Engineer: This site on a bacterial HepT-like domain-containing protein mixes nonpolar side chains with clusters of acidic and basic ones. How does a small helical binder cover the greasy surface while satisfying the charges around it?

The target sequence is: MLNKKEIPVLVAEIKDDLAKLEKLVERLAKRQARVDDEEFSDSAALRLHNFYTGCERIFKLIAKEINGILPQSLDWHKRLLNQVALEVPNIRPAVISAETHTVLEELLNFRHVVRNLYVYELKPERVEELVSLTLKLYPRFNQEIKAFISFLETVYNQS

The starting binder is: QSEEEAYMEMLEEFDEAHAGDTESEKLKKFKKFLQRRLKRLAAKAKEEGEEDKVDDLESEADLLFLMFYFFVRRKAKQ

A model of the two together, with the target as the first chain:
């Protein structure tokens, strides 16, 4: 159950995390001007991992405060990502669109590759592809999170 | 000391402790090291009532493994 008194704190936390993501994306975009070899792939891979982690942190804040239950299974990352793409009737709209969900799923799959680099090899072409997808996604993701903040503010002001 | 400096120190110490191993052996051993570290940190988080930080610890382990992957590959090329 959503506690209206907690909405201002939740909004502030989401805004803070979104500001951190924006700075990370700015650095990701600027790397193409400064790094043009293996150092590019290394730093980009780290930044992609951190970007997904930051998005996930925002989703956890929303799921914990509104849905009341965080996923607890071994595949909780995927369950959380799927959860925020769905409307919860009479409680909240979808946090992200299907298009955003598709791109974030690519970044979540990249996390699997990272966890298994002793078996797999990290391919620079794939890293660059994910960077492009992330940079293209971010304006939409930002707008979607801001729209969700507006929803929370509307709920708060109707008290 | 920044978090990045602490991570790099860990990577350097681990690499030196396994200087005779191949890249593949170092990666396998580092993965096991990270799994043991994650178990210890997760247990501590549970004891302190911070179970919600366990997934952050998992993400940290993934980050450290990726950092070590690049660390060992760069040294192998020198």
């Amino acid at each position: 159950m959503l506690n209206k008194k907690e909405i201002p704190v939740l909004v502030a936390e989401i805004k803070d995390d979104l500001a951190k993501l924006e700075k990370l994306v700015e650095r990701l975009a600027k790397r193409q001007a400064r790094v043009d070899d293996e150092e590019f792939s290394d730093s980009a891979a780290l930044r992609l991992h951190n970007f997904y982690t930051g998005c996930e942190r925002i989703f956890k804040l929303i799921a914990k405060e509104i849905n009341g239950i965080l996923p607890q299974s071994l595949d909780w990352h995927k369950r959380l990502l799927n959860q925020v793409a769905l409307e919860v009737p009479n409680i909240r709209p979808a946090v992200i669109s299907a298009e955003t969900h598709t791109v974030l799923e690519e970044l979540l799959n990249f996390r699997h590759v990272v966890r298994n680099l002793y078996v797999y090899e990290l391919k620079p072409e794939r890293v660059e592809e994910l960077v492009s997808l992330t940079l293209k996604l971010y304006p939409r993701f930002n707008q979607e999170i801001k729209a969700f903040i507006s929803f929370l503010e509307t709920v708060y002001n109707q008290s | 000391q920044s978090e990045e400096e602490a991570y790099m120190e860990m990577l350097e110490e681990f690499d030196e402790a396994h200087a005779g191993d191949t890249e593949s052996e170092k990666l396998k051993k580092f993965k096991k090291f990270l799994q043991r570290r994650l178990k210890r940190l997760a247990a501590k988080a549970k004891e302190e009532g911070e179970e919600d930080k366990v997934d952050d610890l998992e993400s940290e382990a993934d980050l450290l493994f990726l950092m070590f992957y690049f660390f060992v590959r760069r040294k192998a090329k020198q």

Analyst: Every structure and binding outcome here is computed, not measured. At the start, the binder's third helix lays F65, L66, Y69 and F70 across target A45, L46, V114, L117 and L122. Binder D62 forms salt bridges with target R111 and R115, while binder R73, R74 and K77 meet acidic residues. From helix 2, binder L27 and K31 reach target Y118.

Engineer: What happens with L27Q, L66M and Y69I in the binder?

Analyst: Predicted binding is about the same, so the start remains the running best. Binder position 27 lets go of target Y118, and position 69 of target L117 and L122. The flexible methionine keeps leucine's partners and adds target H49, which may offset those losses.

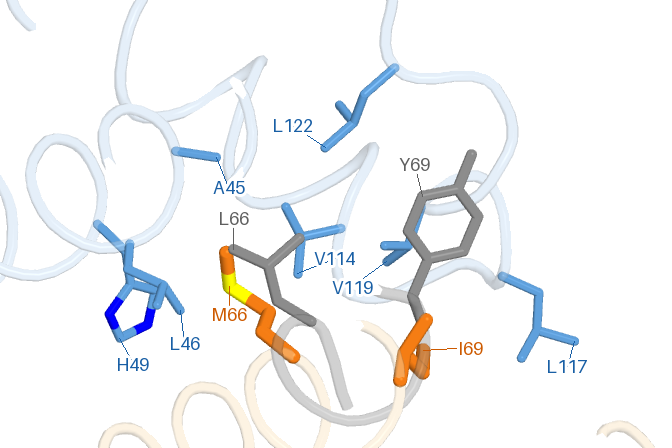
L66M and Y69I near target L46, H49, L117 and L122, with old side chains gray, new ones orange and target residues blue. Dashes in these pictures mark polar contacts in a single prediction; the text follows the consensus of the predictions, so the two can differ.

Engineer: And D62L, F70Q and K77N?

Analyst: That mutant is predicted to bind much more weakly. It has no reliable placement, so only the old contacts offer clues. It removes the charges that paired with target R111, R115 and E38, along with the ring against target A45 and L122. Any of these could matter.

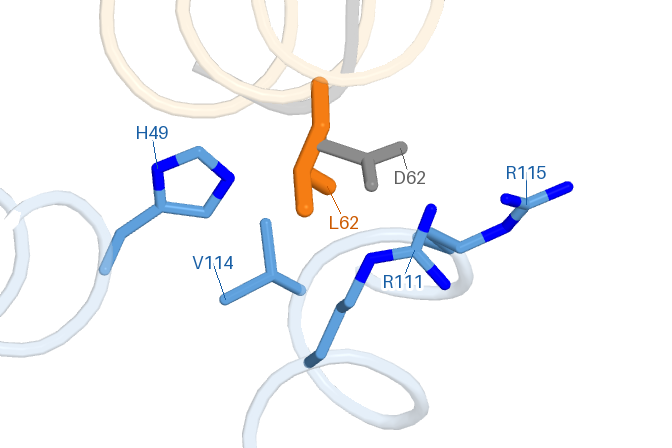
D62L, laid onto the earlier design's pose, beside target H49, R111, V114 and R115.

Engineer: What about S24Q with M67K?

Analyst: Predicted binding is essentially unchanged, and neither is kept. The longer glutamine on helix 2 gains a hydrogen bond to the backbone of target Y118, while the lysine only grazes target L46, as methionine did.

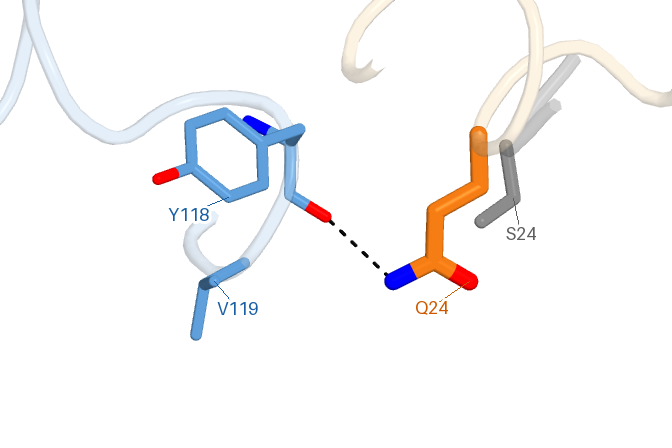
S24Q near target Y118 and V119.

Engineer: How do Q1M and E13D fare?

Analyst: The modelled interface deteriorates sharply. Neither original residue, at the binder's tip or in helix 1, has a lasting contact with the target, and the mutant cannot be placed with confidence. The contacts don't explain this result.

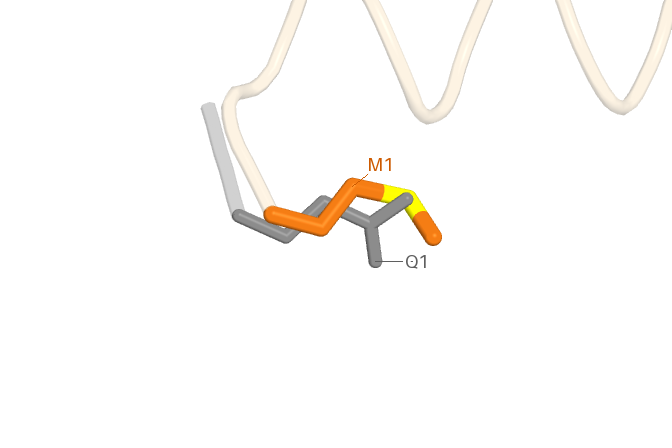
Q1M, with no target residue close enough to draw.

Engineer: Suppose helix 3 takes D62Y, F65E and M67Y.

Analyst: Predicted binding is far weaker, with no dependable arrangement of the complex. Binder position 62 again gives up the charge that matched target R111 and R115. Glutamate also replaces a ring lying against target V114 and L117, where burying a charge would probably be costly.

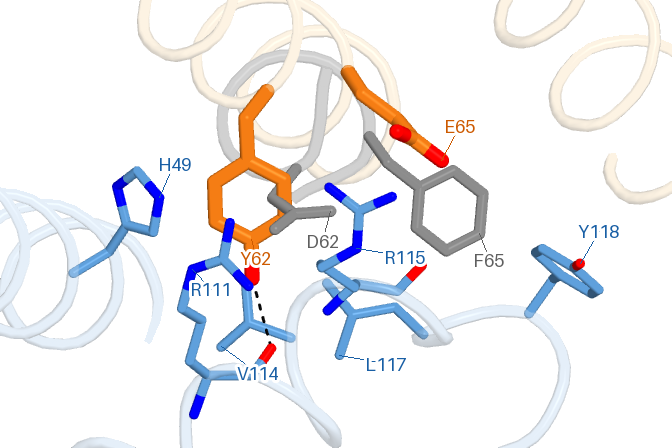
D62Y and F65E with target R111, V114, R115 and L117.

Engineer: What do Y69R and F70R do?

Analyst: They make a poorer predicted binder, whose position on the target is uncertain. The original rings covered target A45, L117 and L122. Although target D42 lies nearby, arginines probably suit that nonpolar patch less well.

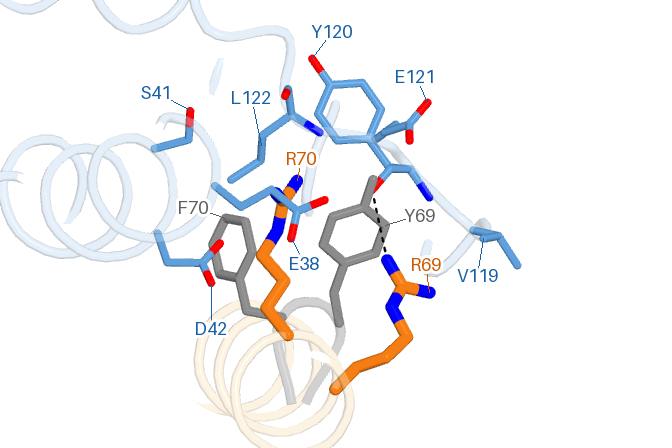
Y69R and F70R near target E38, D42, E121 and L122.

Engineer: And E58R, F65M and R73A?

Analyst: This mutant is predicted to bind more weakly, and its new contacts are unclear. Alanine cannot keep the salt bridge to target E121, methionine replaces the ring against target V114 and L117, and arginine brings a like charge near target R111. Their effects can't be separated.

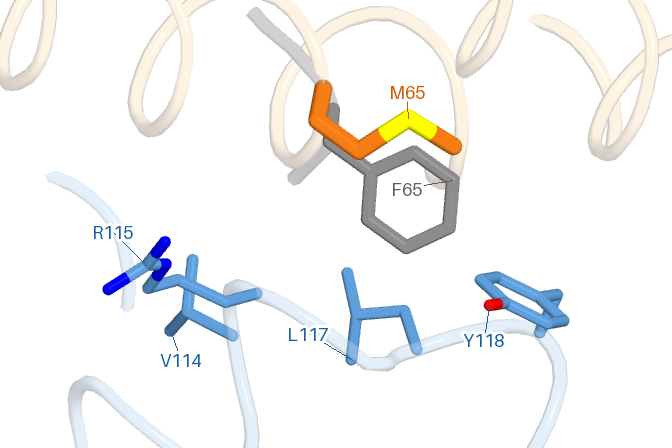
F65M beside target V114, R115, L117 and Y118.

Engineer: What comes of F33H, Q35A and F70I?

Analyst: Predicted binding is much stronger, and this becomes the running best. The branched isoleucine stays against target D42 but trades target A45 and L122 for L46. Elsewhere, binder E58 and R73 gain salt bridges to target R111 and E38, respectively. The helix may sit better, but the helix 2 replacements could contribute too, despite making no lasting target contact.

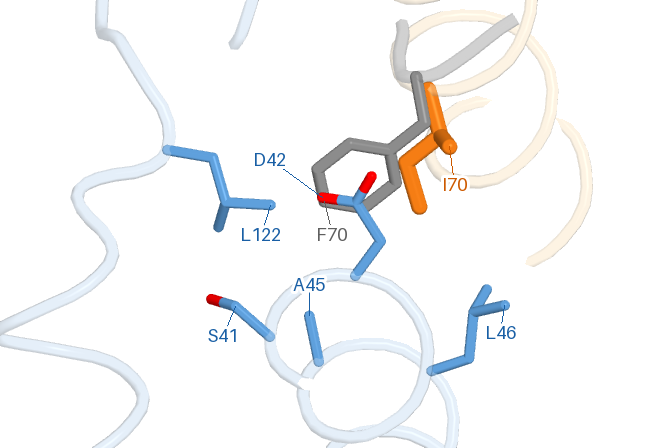
F70I among target D42, A45, L46 and L122.

Engineer: Building on that, what about D55Q and L66V?

Analyst: The modelled interface deteriorates, so both are dropped. Glutamine keeps target W76 and adds contact with target K60 and a hydrogen bond to the backbone of target P71. The shorter valine exchanges target A45 for H49, and binder Y69 loses its hydrogen bond to target L122. Valine may fill the nonpolar patch less well.

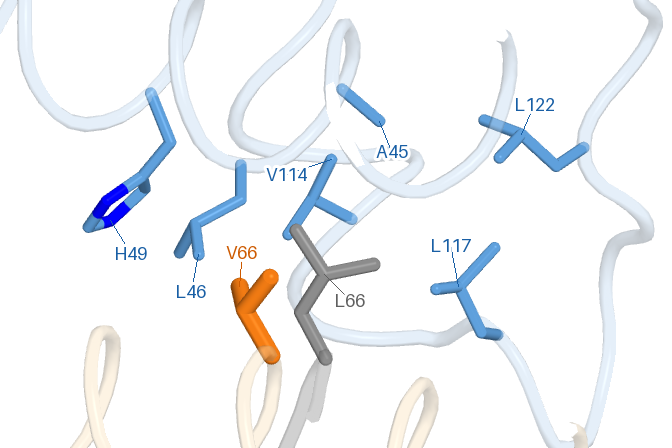
L66V with target A45, L46, H49 and V114.

Engineer: How about D62Y, L63Q and R74Y?

Analyst: That is a far poorer predicted binder. Binder Y62 lies against target R111 and R115 but cannot form aspartate's salt bridges, and binder Q63 only brushes target H49, where leucine rested. Binder Y74 swaps a salt bridge with target D42 for hydrogen bonds in that area. Lost charge pairing at position 62 is a plausible cause.

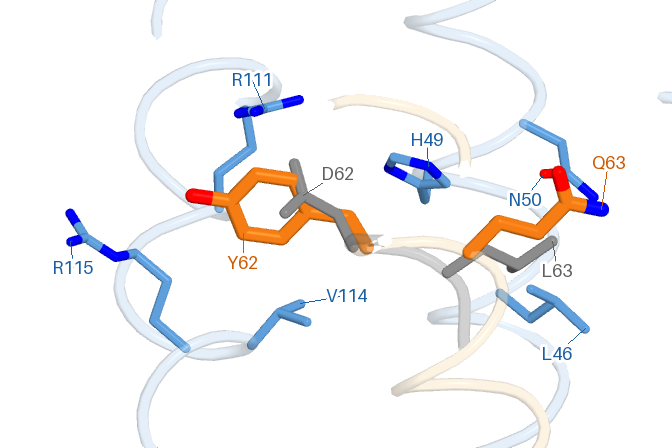
D62Y and L63Q near target H49, N50, R111 and R115.

Engineer: What follows from K31R, E58Q and K77R?

Analyst: Predicted binding is much weaker. Both arginines retain the lysines' partners, and binder R77 adds a salt bridge to target D36. Neutral binder Q58, however, loses the bridges to target R111 and R115, suggesting again that these arginines favor acidic partners.

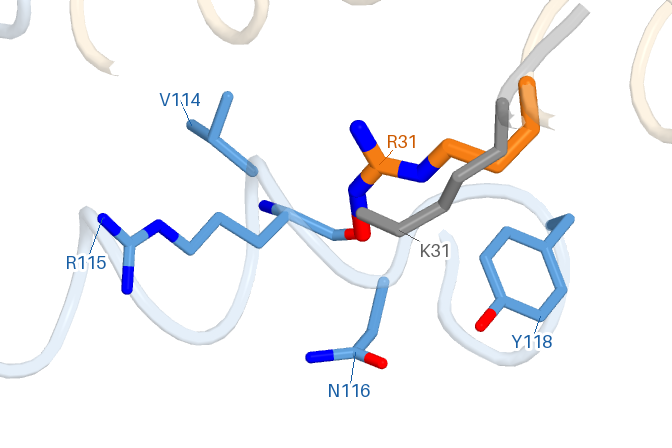
K31R beside target R115, N116 and Y118.

Engineer: And S24Q with L63Y?

Analyst: This mutant is predicted to bind more tightly and becomes the running best. Where leucine met only target H49, tyrosine spreads across target L46, H49 and N50, plausibly matching a partly polar surface. Binder Q24 hydrogen-bonds to the backbone of target Y118. That bond brought no clear gain alongside M67K, which points toward the tyrosine without isolating it.

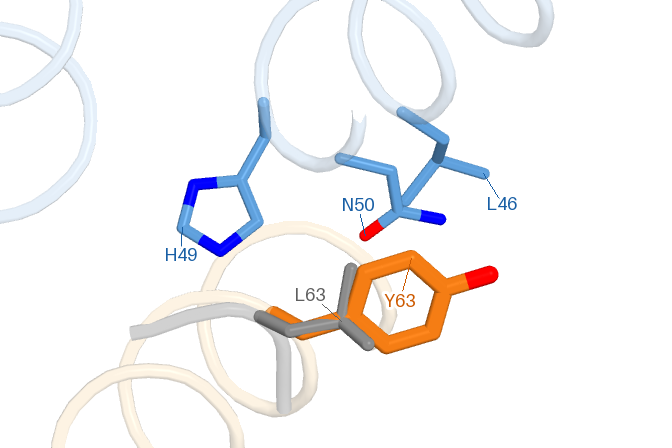
L63Y with target L46, H49 and N50.

Engineer: What about L66K and K77R?

Analyst: The modelled interface deteriorates greatly, and no trustworthy placement emerges. Binder L66 sat among target A45, L46 and V114, which offer a lysine no countercharge. That seems likelier to matter than K77R, which preserves the charge facing target E38.

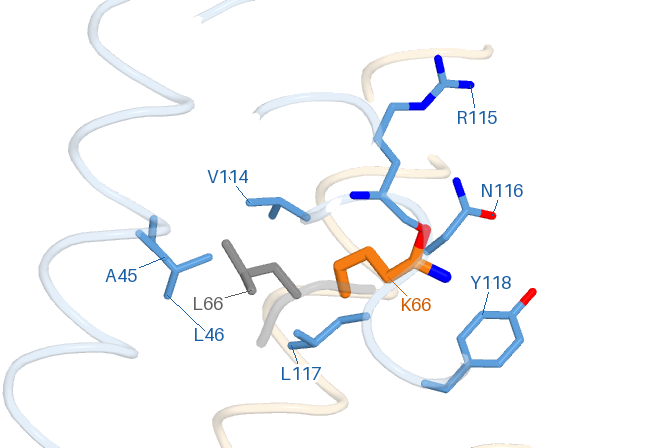
L66K near target A45, L46 and V114.

Engineer: How does F65Y with M67K compare?

Analyst: Predicted binding is about level, so the running best stands. Tyrosine keeps the ring against target R115 and L117, exchanging target Y118 for V114. Lysine now rests on target L46, perhaps through its hydrocarbon stem.

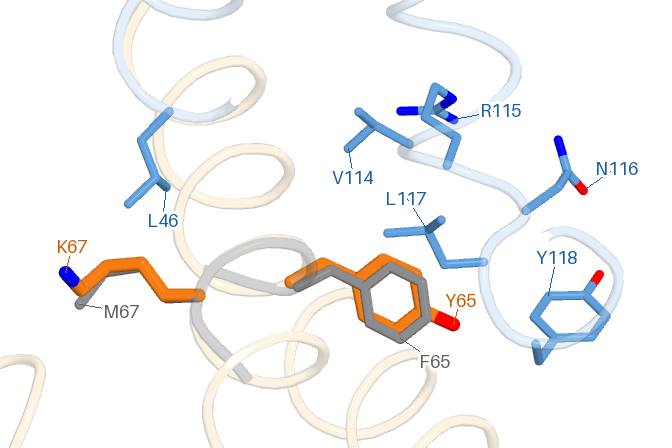
F65Y and M67K with target L46, V114, R115 and L117.

Engineer: Suppose the replacements are D55L and Y63D.

Analyst: The mutant is predicted to bind much more weakly. Leucine still touches target K60 and W76 but forfeits the salt bridge to the lysine. Aspartate reduces tyrosine's broad coverage to a hydrogen bond with target H49. Both losses may contribute.

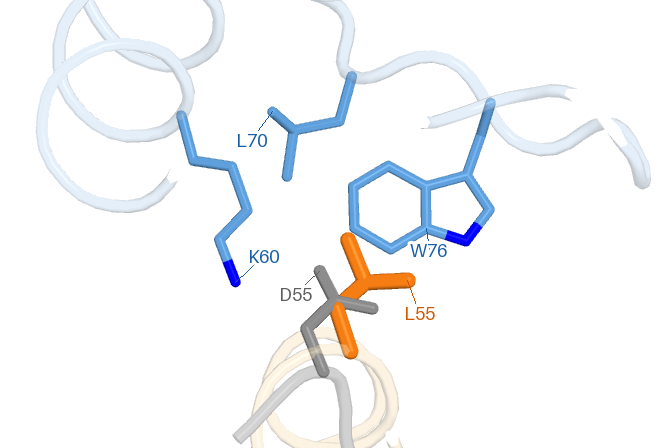
D55L beside target K60, L70 and W76.

Engineer: And K31I, D55N and D56L?

Analyst: Predicted binding is weaker. Isoleucine stays against target Y118 but cannot make lysine's hydrogen bond to the backbone of target R115. Binder positions 55 and 56 lose their salt bridges to target K60 and R57, respectively. Mere contact seems a poor substitute for these polar pairings.

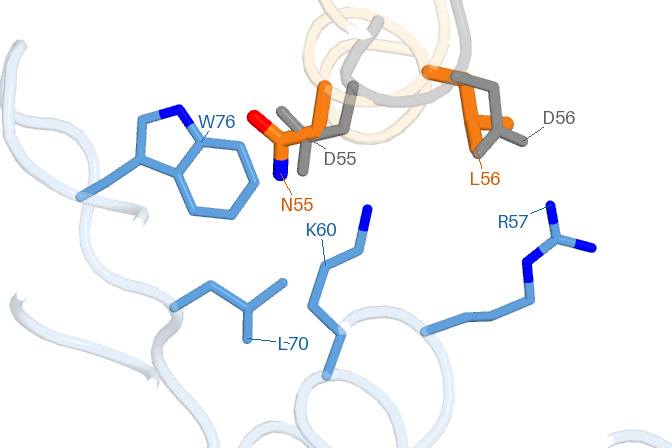
D55N and D56L near target R57, K60 and W76.

Engineer: What do M8Q, D15A and R74Y give?

Analyst: The modelled interface improves, giving a new running best. Tyrosine replaces the salt bridge to target D42 with a hydrogen bond and lies along target E38, E39 and D42. Binder R73 switches from target E38 to E121, and binder K75 reaches target E39. The helix 1 replacements have no persistent target contacts, but indirect effects remain possible. R74Y also appeared in a far poorer predicted binder with D62Y and L63Q, so it guarantees nothing.

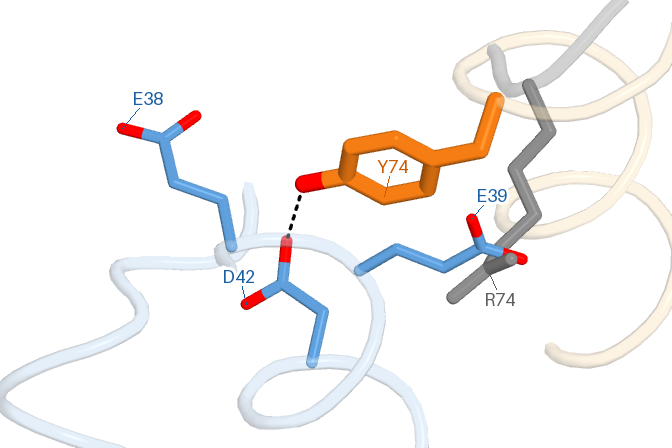
R74Y with target E38, E39 and D42.

Engineer: How about K28R, D56T and Y63K?

Analyst: Predicted binding is far weaker, and none is kept. Lysine merely skims target L46, H49 and N50, which tyrosine covered, and binder R28 loosens the contact with target Y118. Binder position 56 remains marginal. Losing the ring is a likely contributor.

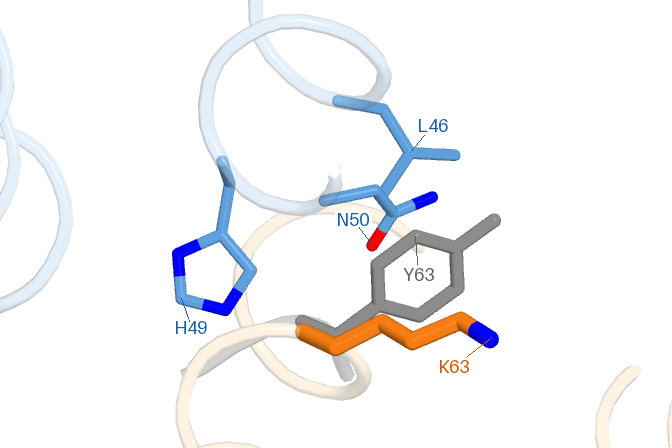
Y63K beside target L46, H49 and N50.

Engineer: Which design is best overall?

Analyst: The one carrying M8Q, D15A, S24Q, F33H, Q35A, L63Y, F70I and R74Y. It is predicted to bind much more tightly than the start, with a confidently modelled interface.

Its sequence is: QSEEEAYQEMLEEFAEAHAGDTEQEKLKKFKKHLARRLKRLAAKAKEEGEEDKVDDLESEADYLFLMFYIFVRYKAKQ

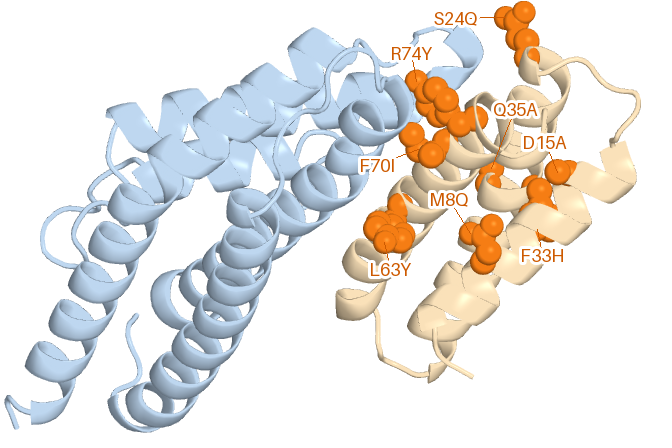
The final complex, with the target pale blue, the binder pale orange and side chains that differ from the start as orange spheres.

Engineer: So what does this target want from a binder?

Analyst: The predictions favor a helix with a nonpolar middle and matched charges around it, though every mutant combines replacements, so individual preferences are inferences. In the middle, they favor leucine or methionine at binder position 66 against target A45, L46 and V114, an aromatic ring at 65, isoleucine at 70, and tyrosine at 63 across target L46, H49 and N50.

Acids suit binder positions 55, 58 and 62, toward target K60, R111 and R115. At the acidic end of the site, the favored arrangement is binder Y74 between positive R73 and K75. From helix 2, binder Q24 and K31 supply hydrogen bonds to the target's backbone. The predictions discourage neutralizing those binder acids, putting charge at 65, 66 or 70, and exchanging the ring at 63 for a charged side chain.